# A minibinder against the strand edge of SecB

The target is the preprotein translocase subunit SecB from a Clostridiales bacterium, possibly a single domain of it.

Target sequence: MFDFEKYFSLNQDLLLKQIDYKSIEVHDSPETAKLVCKDELEILKIDEEKIDLIFTRKLNFEPKCLYELTISFGFSLVFNQNNKLEVDWNKIDFVKELKDDQNVVLGNIISRVSLLISEITSCNGFIPIITPPSFMS

Starting design, a 76-residue minibinder: NNKYEVRYVGNYRVELIKEGDEVTVRLYEIEDDEEELVLEAIYRPDSAKFLGDAPVEKFLEWLPIIQKALQEFLSS

Predicted complex (target, then binder):
Amino acid sequence: MFDFEKYFSLNQDLLLKQIDYKSIEVHDSPETAKLVCKDELEILKIDEEKIDLIFTRKLNFEPKCLYELTISFGFSLVFNQNNKLEVDWNKIDFVKELKDDQNVVLGNIISRVSLLISEITSCNGFIPIITPPSFMS
Amino acid sequence: NNKYEVRYVGNYRVELIKEGDEVTVRLYEIEDDEEELVLEAIYRPDSAKFLGDAPVEKFLEWLPIIQKALQEFLSS
Repeated sequence: MFDFEKYFSLNQDLLLKQIDYKSIEVHDSPETAKLVCKDELEILKIDEEKIDLIFTRKLNFEPKCLYELTISFGFSLVFNQNNKLEVDWNKIDFVKELKDDQNVVLGNIISRVSLLISEITSCNGFIPIITPPSFMS
Repeated sequence: NNKYEVRYVGNYRVELIKEGDEVTVRLYEIEDDEEELVLEAIYRPDSAKFLGDAPVEKFLEWLPIIQKALQEFLSS
């Protein structure tokens, strides 16, 4: 388990990159539908000062109905320069380490994302959708 | 029917462009007589897309401005 809090400062600015909403019209609405949530995390850029990442959450229903939503958020991990030379960064799989259940950095970001998705979906006249505050694969 | 409109709301310029069933809304922030595109929304009857690179808190501030402008644009 990698200690992100020792080697990075989290830039708390969560940047909205993309929202892609599509309404699904069906002739016969199903009596029940299961919300499916799939997450992706990818690195956009690593430089001497920071790591830029995008977190994407995709929502759809099974059976297909109601809507589909893709939303992407950008965030940055800023190197603590005092500690940076302590680590061989070529050996670190950042995506894998951020997904570790004991790492709170990604969990805090996803909790903010969950609140935002709830807020956005309520603005469209739907019942607010509360999604998990943890990574979903 | 195609339609084009520009609105000013506080320090923002809102550009609305309707082409067929698609409406593009561009939001510019005005500072010192310069304007910067801060958000683009593309609406269709069954979809909405938003593209940007802005803090989430700003998006929440901007969304009501865009939605009100869009509603008035479509009803006029």

All structures and binding effects here are computed estimates that only experiments could confirm.

The binder lays its fifth strand and the flanking loops along a target strand. Backbone hydrogen bonds join binder D46, A48, F50, G52 and A54 to target S23, Y21, I19, K17 and L16, respectively. The binder's first helix follows, placing V56, F59 and L60 against a mostly hydrophobic patch of target L14, L16, I19, F73, L116, E119 and I120.

Each variant makes one change to the binder and is compared with the parent sequence, the best design up to that point.

## The paired strand and its flanking loops

A48->V enlarges a strand residue whose only contact is a backbone hydrogen bond with target Y21. The variant probably binds as strongly as the parent sequence. Valine keeps the bond and packs against Y21, but the extra contact brings no evident benefit.

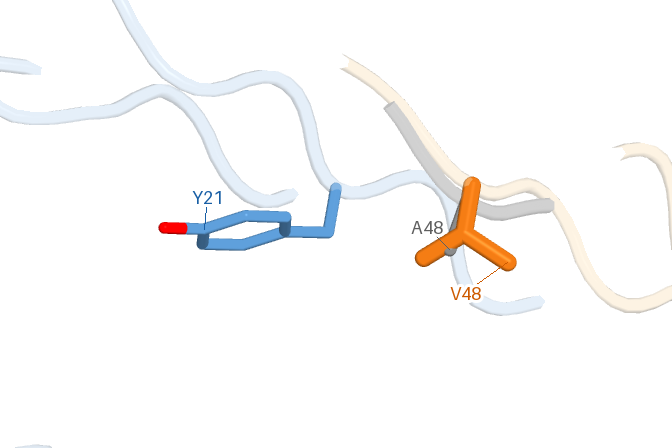
A48->V beside target Y21, with the old side chain gray, the new one orange and target residues blue. The close-ups each come from a single predicted structure, whose polar contacts are dashed; only those that persist from model to model count as bonds in the text.

G52->R puts a long, charged side chain in the loop after the strand, where glycine pairs with the backbone of target K17. With this change, binding is predicted to stay roughly flat. Arginine loses that bond and only grazes target L16. Binder D53 picks up target L15, while binder L51 and P55 lose their packing, so the contacts shift without a net gain.

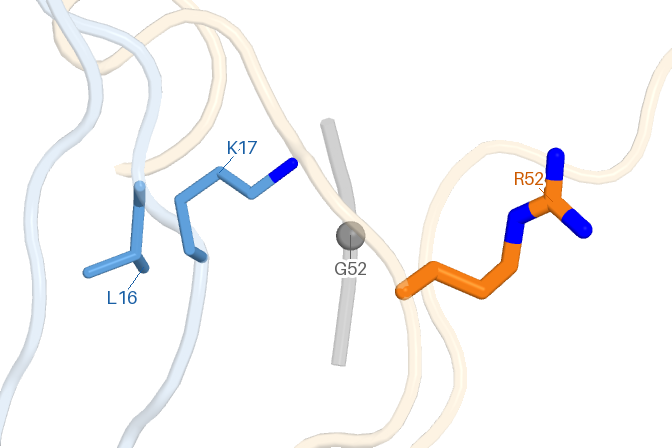
G52->R with target L16 and K17.

P55->G removes the proline that rests on target L15 just before the binder's helix. Under this change, predicted affinity moves downward. The variant has no reliable pose. Glycine offers neither a packing surface nor proline's rigidity, and either loss could matter.

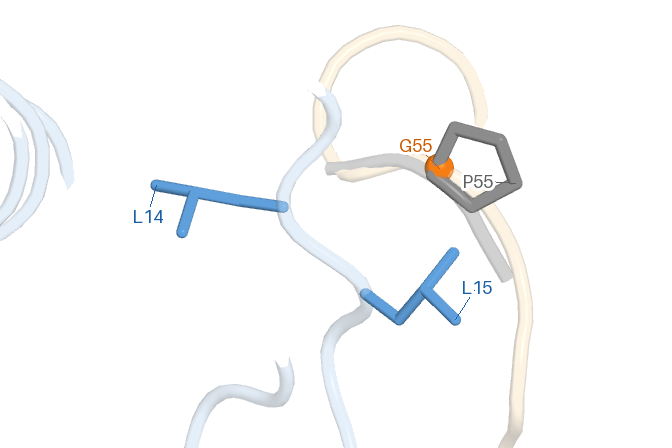
P55->G with target L14 and L15.

D46->E lengthens the acid in the loop before the strand, which pairs with the backbone of target S23. The modelled binder plausibly holds the target about as well. The pairing survives, and the binder's backbone makes a second hydrogen bond to S23. Neither bond uses the longer side chain.

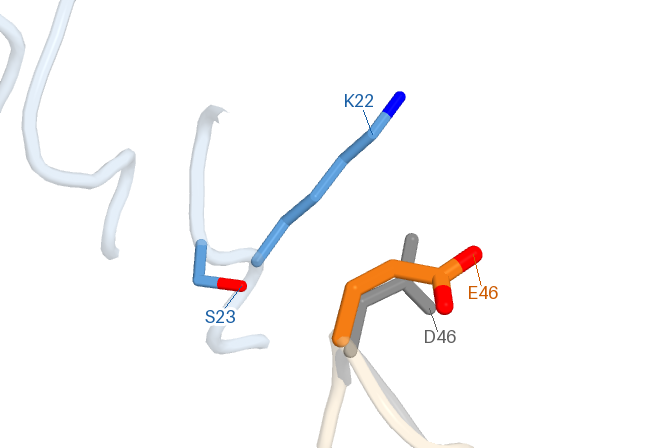
D46->E with target K22 and S23.

## The middle of the strand

L51->N replaces a leucine lying against target Q18 with a small amide. This variant probably binds more strongly in the prediction, and it becomes the parent sequence. Asparagine itself makes only glancing contact with target K17 and Q18. Binder F50 shifts from target I19 to L16 and K17, and binder L60 reaches target I120. The gain may come from this resettling, or from putting a polar group among polar neighbours.

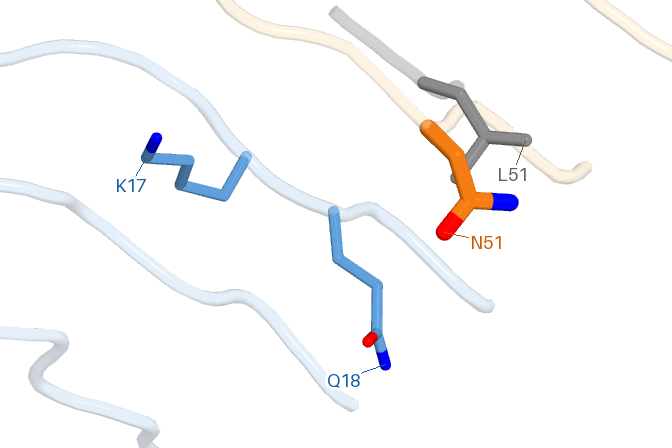
L51->N with target K17 and Q18.

F50->Y adds a hydroxyl to a ring that now contacts target L16 and K17, at a position whose backbone pairs with I19. With this change, binding is expected to go up, and Y50 is carried forward alongside N51. The hydroxyl hydrogen-bonds to the backbone of target L16, and the residue packs along L16 through I19. Tyrosine seems to suit a site that offers both nonpolar surface and an available backbone group.

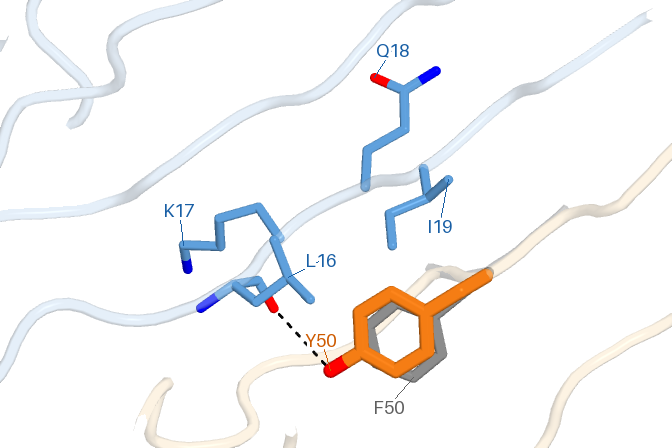
F50->Y with target L16, K17, Q18 and I19.

## The helix face

F59->D puts an acid in place of the helix phenylalanine that sits against target L16, I19 and I120. Computed affinity falls sharply, and the variant cannot be placed on the target with confidence. Aspartate probably costs twice, removing a broad hydrophobic contact and bringing a charge among side chains that cannot compensate for it.

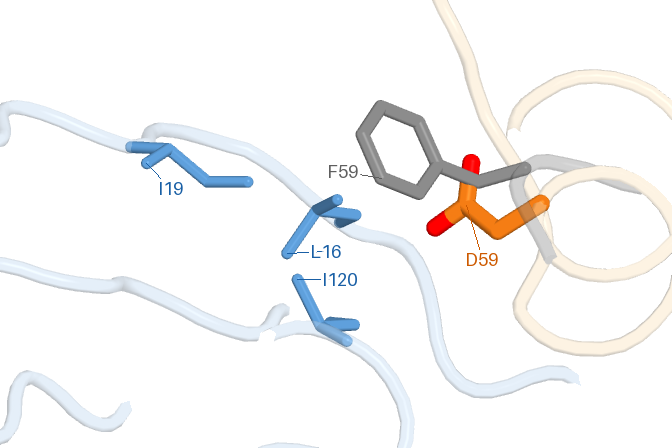
F59->D laid onto the earlier design's pose, with target L16, I19 and I120.

## The first half of the strand

K49->Y exchanges the lysine lying against target D20 for an aromatic residue. The modelled binder plausibly binds much the same. Tyrosine also packs on D20, suggesting that the positive charge contributes little here.

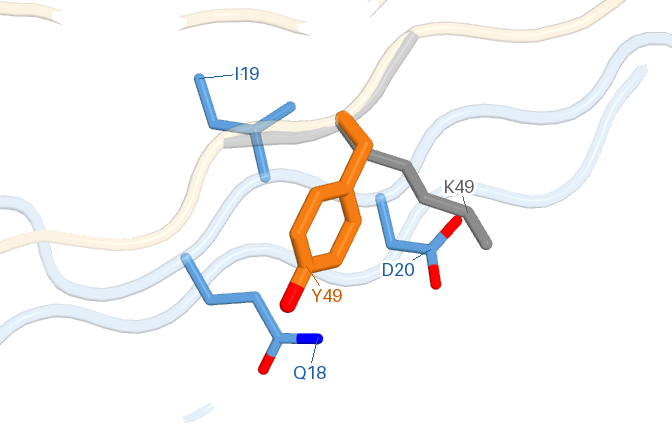
K49->Y with target Q18, I19 and D20.

D46->N neutralizes the loop aspartate, whose backbone makes two hydrogen bonds with target S23 in this parent sequence. The variant probably binds as strongly as before. Asparagine keeps both and adds side-chain hydrogen bonds to target S23 and E25. Such bonds at the rim may do little more than replace bonds to water.

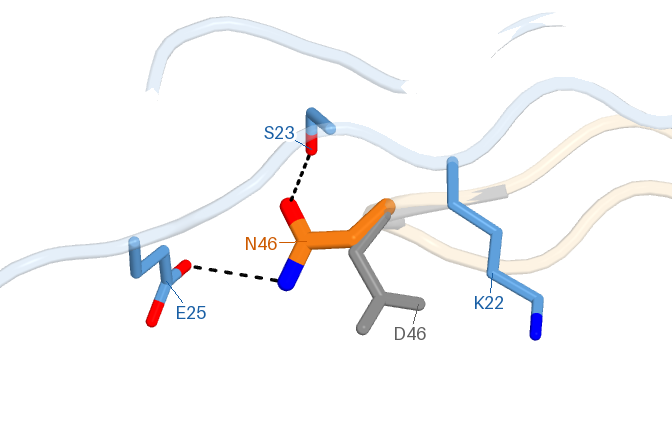
D46->N with target K22, S23 and E25.

S47->K lengthens a residue that only brushes target Y21 and K22. If this change is applied, predicted binding stays about level. The lysine packs against target K22, and any benefit may be too small to register or offset by the like charges.

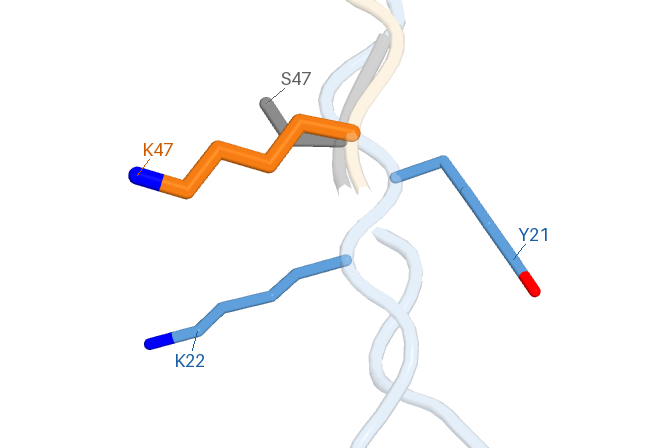
S47->K with target Y21 and K22.

A48->V returns, now with Y50 and N51 present, while the alanine still makes only its backbone bond to target Y21. This time, predicted affinity moves downward. Valine again packs on Y21, and binder D53 gains a backbone bond with target L16, but binder Y50 loses its hydrogen bond to L16 and its packing on L16 and K17. Since valine was neutral in the starting design, its cost appears to depend on its neighbours. Alanine stays.

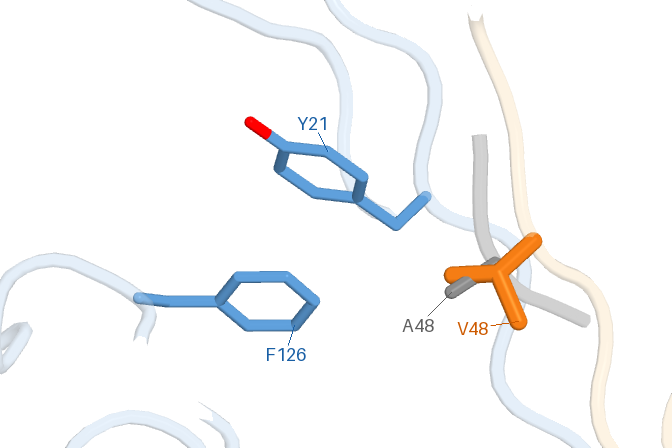
A48->V with target Y21 and F126.

## The loop between strand and helix

G52->L adds a branched hydrophobic side chain where glycine contributes only its backbone bond to target K17. The modelled binder plausibly binds better, and L52 joins Y50 and N51 in the parent sequence. Leucine keeps the bond, which arginine lost in the starting design, and packs on target L16 and K17. Binder N51 now hydrogen-bonds to target Q18, binder K49 touches Q18, and binder V56 reaches target I120.

Leucine appears to take over the surface that binder Y50 covered. Y50 loses the same contacts as it did under A48->V, so that loss alone cannot explain the earlier drop.

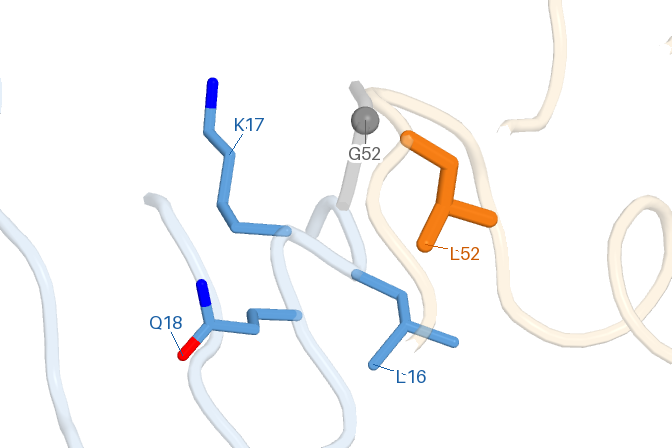
G52->L with target L16, K17 and Q18.

L52->Y places a larger, stiffer side chain where leucine covers target L16 and K17 and pairs with the K17 backbone. The variant probably binds far less strongly, and no dependable pose emerges. A rigid ring may not fit where leucine does, whereas flexible arginine could turn away, although arginine was tested with different neighbours.

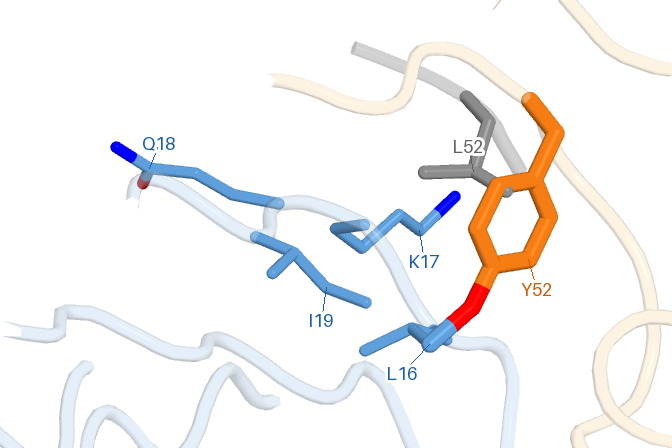
L52->Y with target L16, K17, Q18 and I19.

D53->I removes the aspartate that packs against target K17 and forms a salt bridge with it. With this change, binding is expected to go down. Isoleucine contacts target L15 instead, which apparently does not repay the lost charge pair.

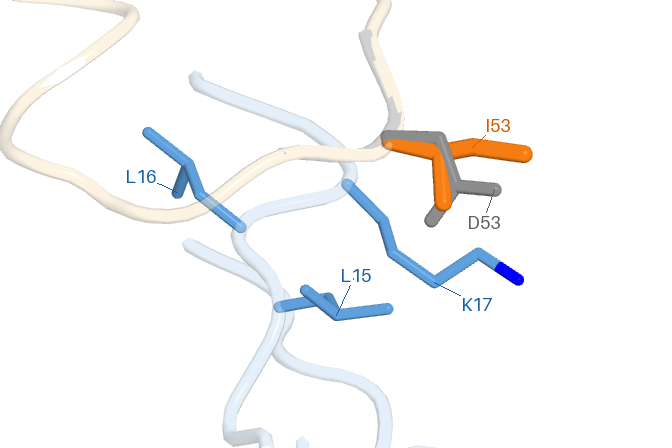
D53->I with target L15, L16 and K17.

## The start of the strand

S47->T adds a methyl group to a serine that now rests against target K22. Computed affinity hardly moves. Threonine keeps the contact, while binder A48 gains packing on target Y21 and binder K49 loses it on Q18. As with lysine, the position seems tolerant.

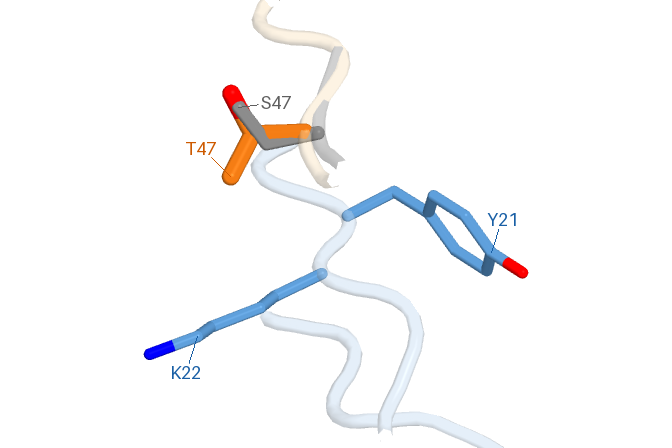
S47->T with target Y21 and K22.

D46->S shortens the loop residue that holds target S23 through two backbone hydrogen bonds. The modelled binder plausibly binds about the same. Both bonds remain, as with glutamate and asparagine, which suggests that the backbone does the work here.

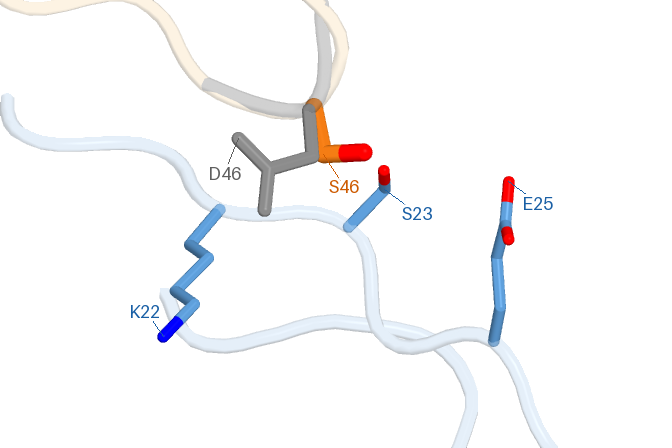
D46->S with target K22, S23 and E25.

## What this target wants

The best design carries F50->Y/L51->N/G52->L. It is predicted to bind far better than the starting design, and its interface is modelled with confidence.

Final sequence: NNKYEVRYVGNYRVELIKEGDEVTVRLYEIEDDEEELVLEAIYRPDSAKYNLDAPVEKFLEWLPIIQKALQEFLSS

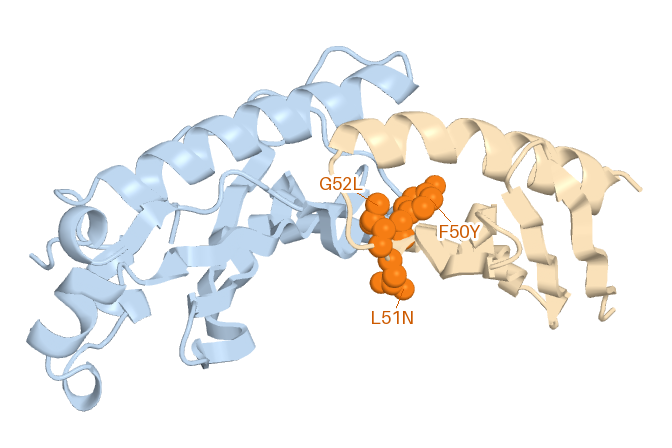
The final complex, with the target pale blue, the binder pale orange and the side chains that differ from the start as orange spheres.

The predictions favor a binder that keeps its backbone paired with target S23, Y21, I19, K17 and L16, with side-chain choice mattering most near L15 through I19. They favor tyrosine at binder position 50 against target I19, a small amide at 51 beside Q18, and leucine at 52 over L16 and K17. The tyrosine's hydrogen bond to L16 is absent from the final model, so whether its hydroxyl still helps is untested.

Beyond these, the predictions favor an acid at binder position 53 for target K17, proline at 55 against L15, and a large hydrophobic residue at 59 against L16 and I19. Binder V56 contacts target L16, F73, L116 and I120, and binder L60 contacts E119 and C123, but neither position was varied.

Binder positions 46, 47 and 49 accept every substitution tried without a predicted gain, even where contacts are added. The changes to avoid are a charge at 59 and tyrosine at 52, which carry the largest predicted losses, followed by glycine at 55, isoleucine at 53, and valine at 48 alongside Y50 and N51.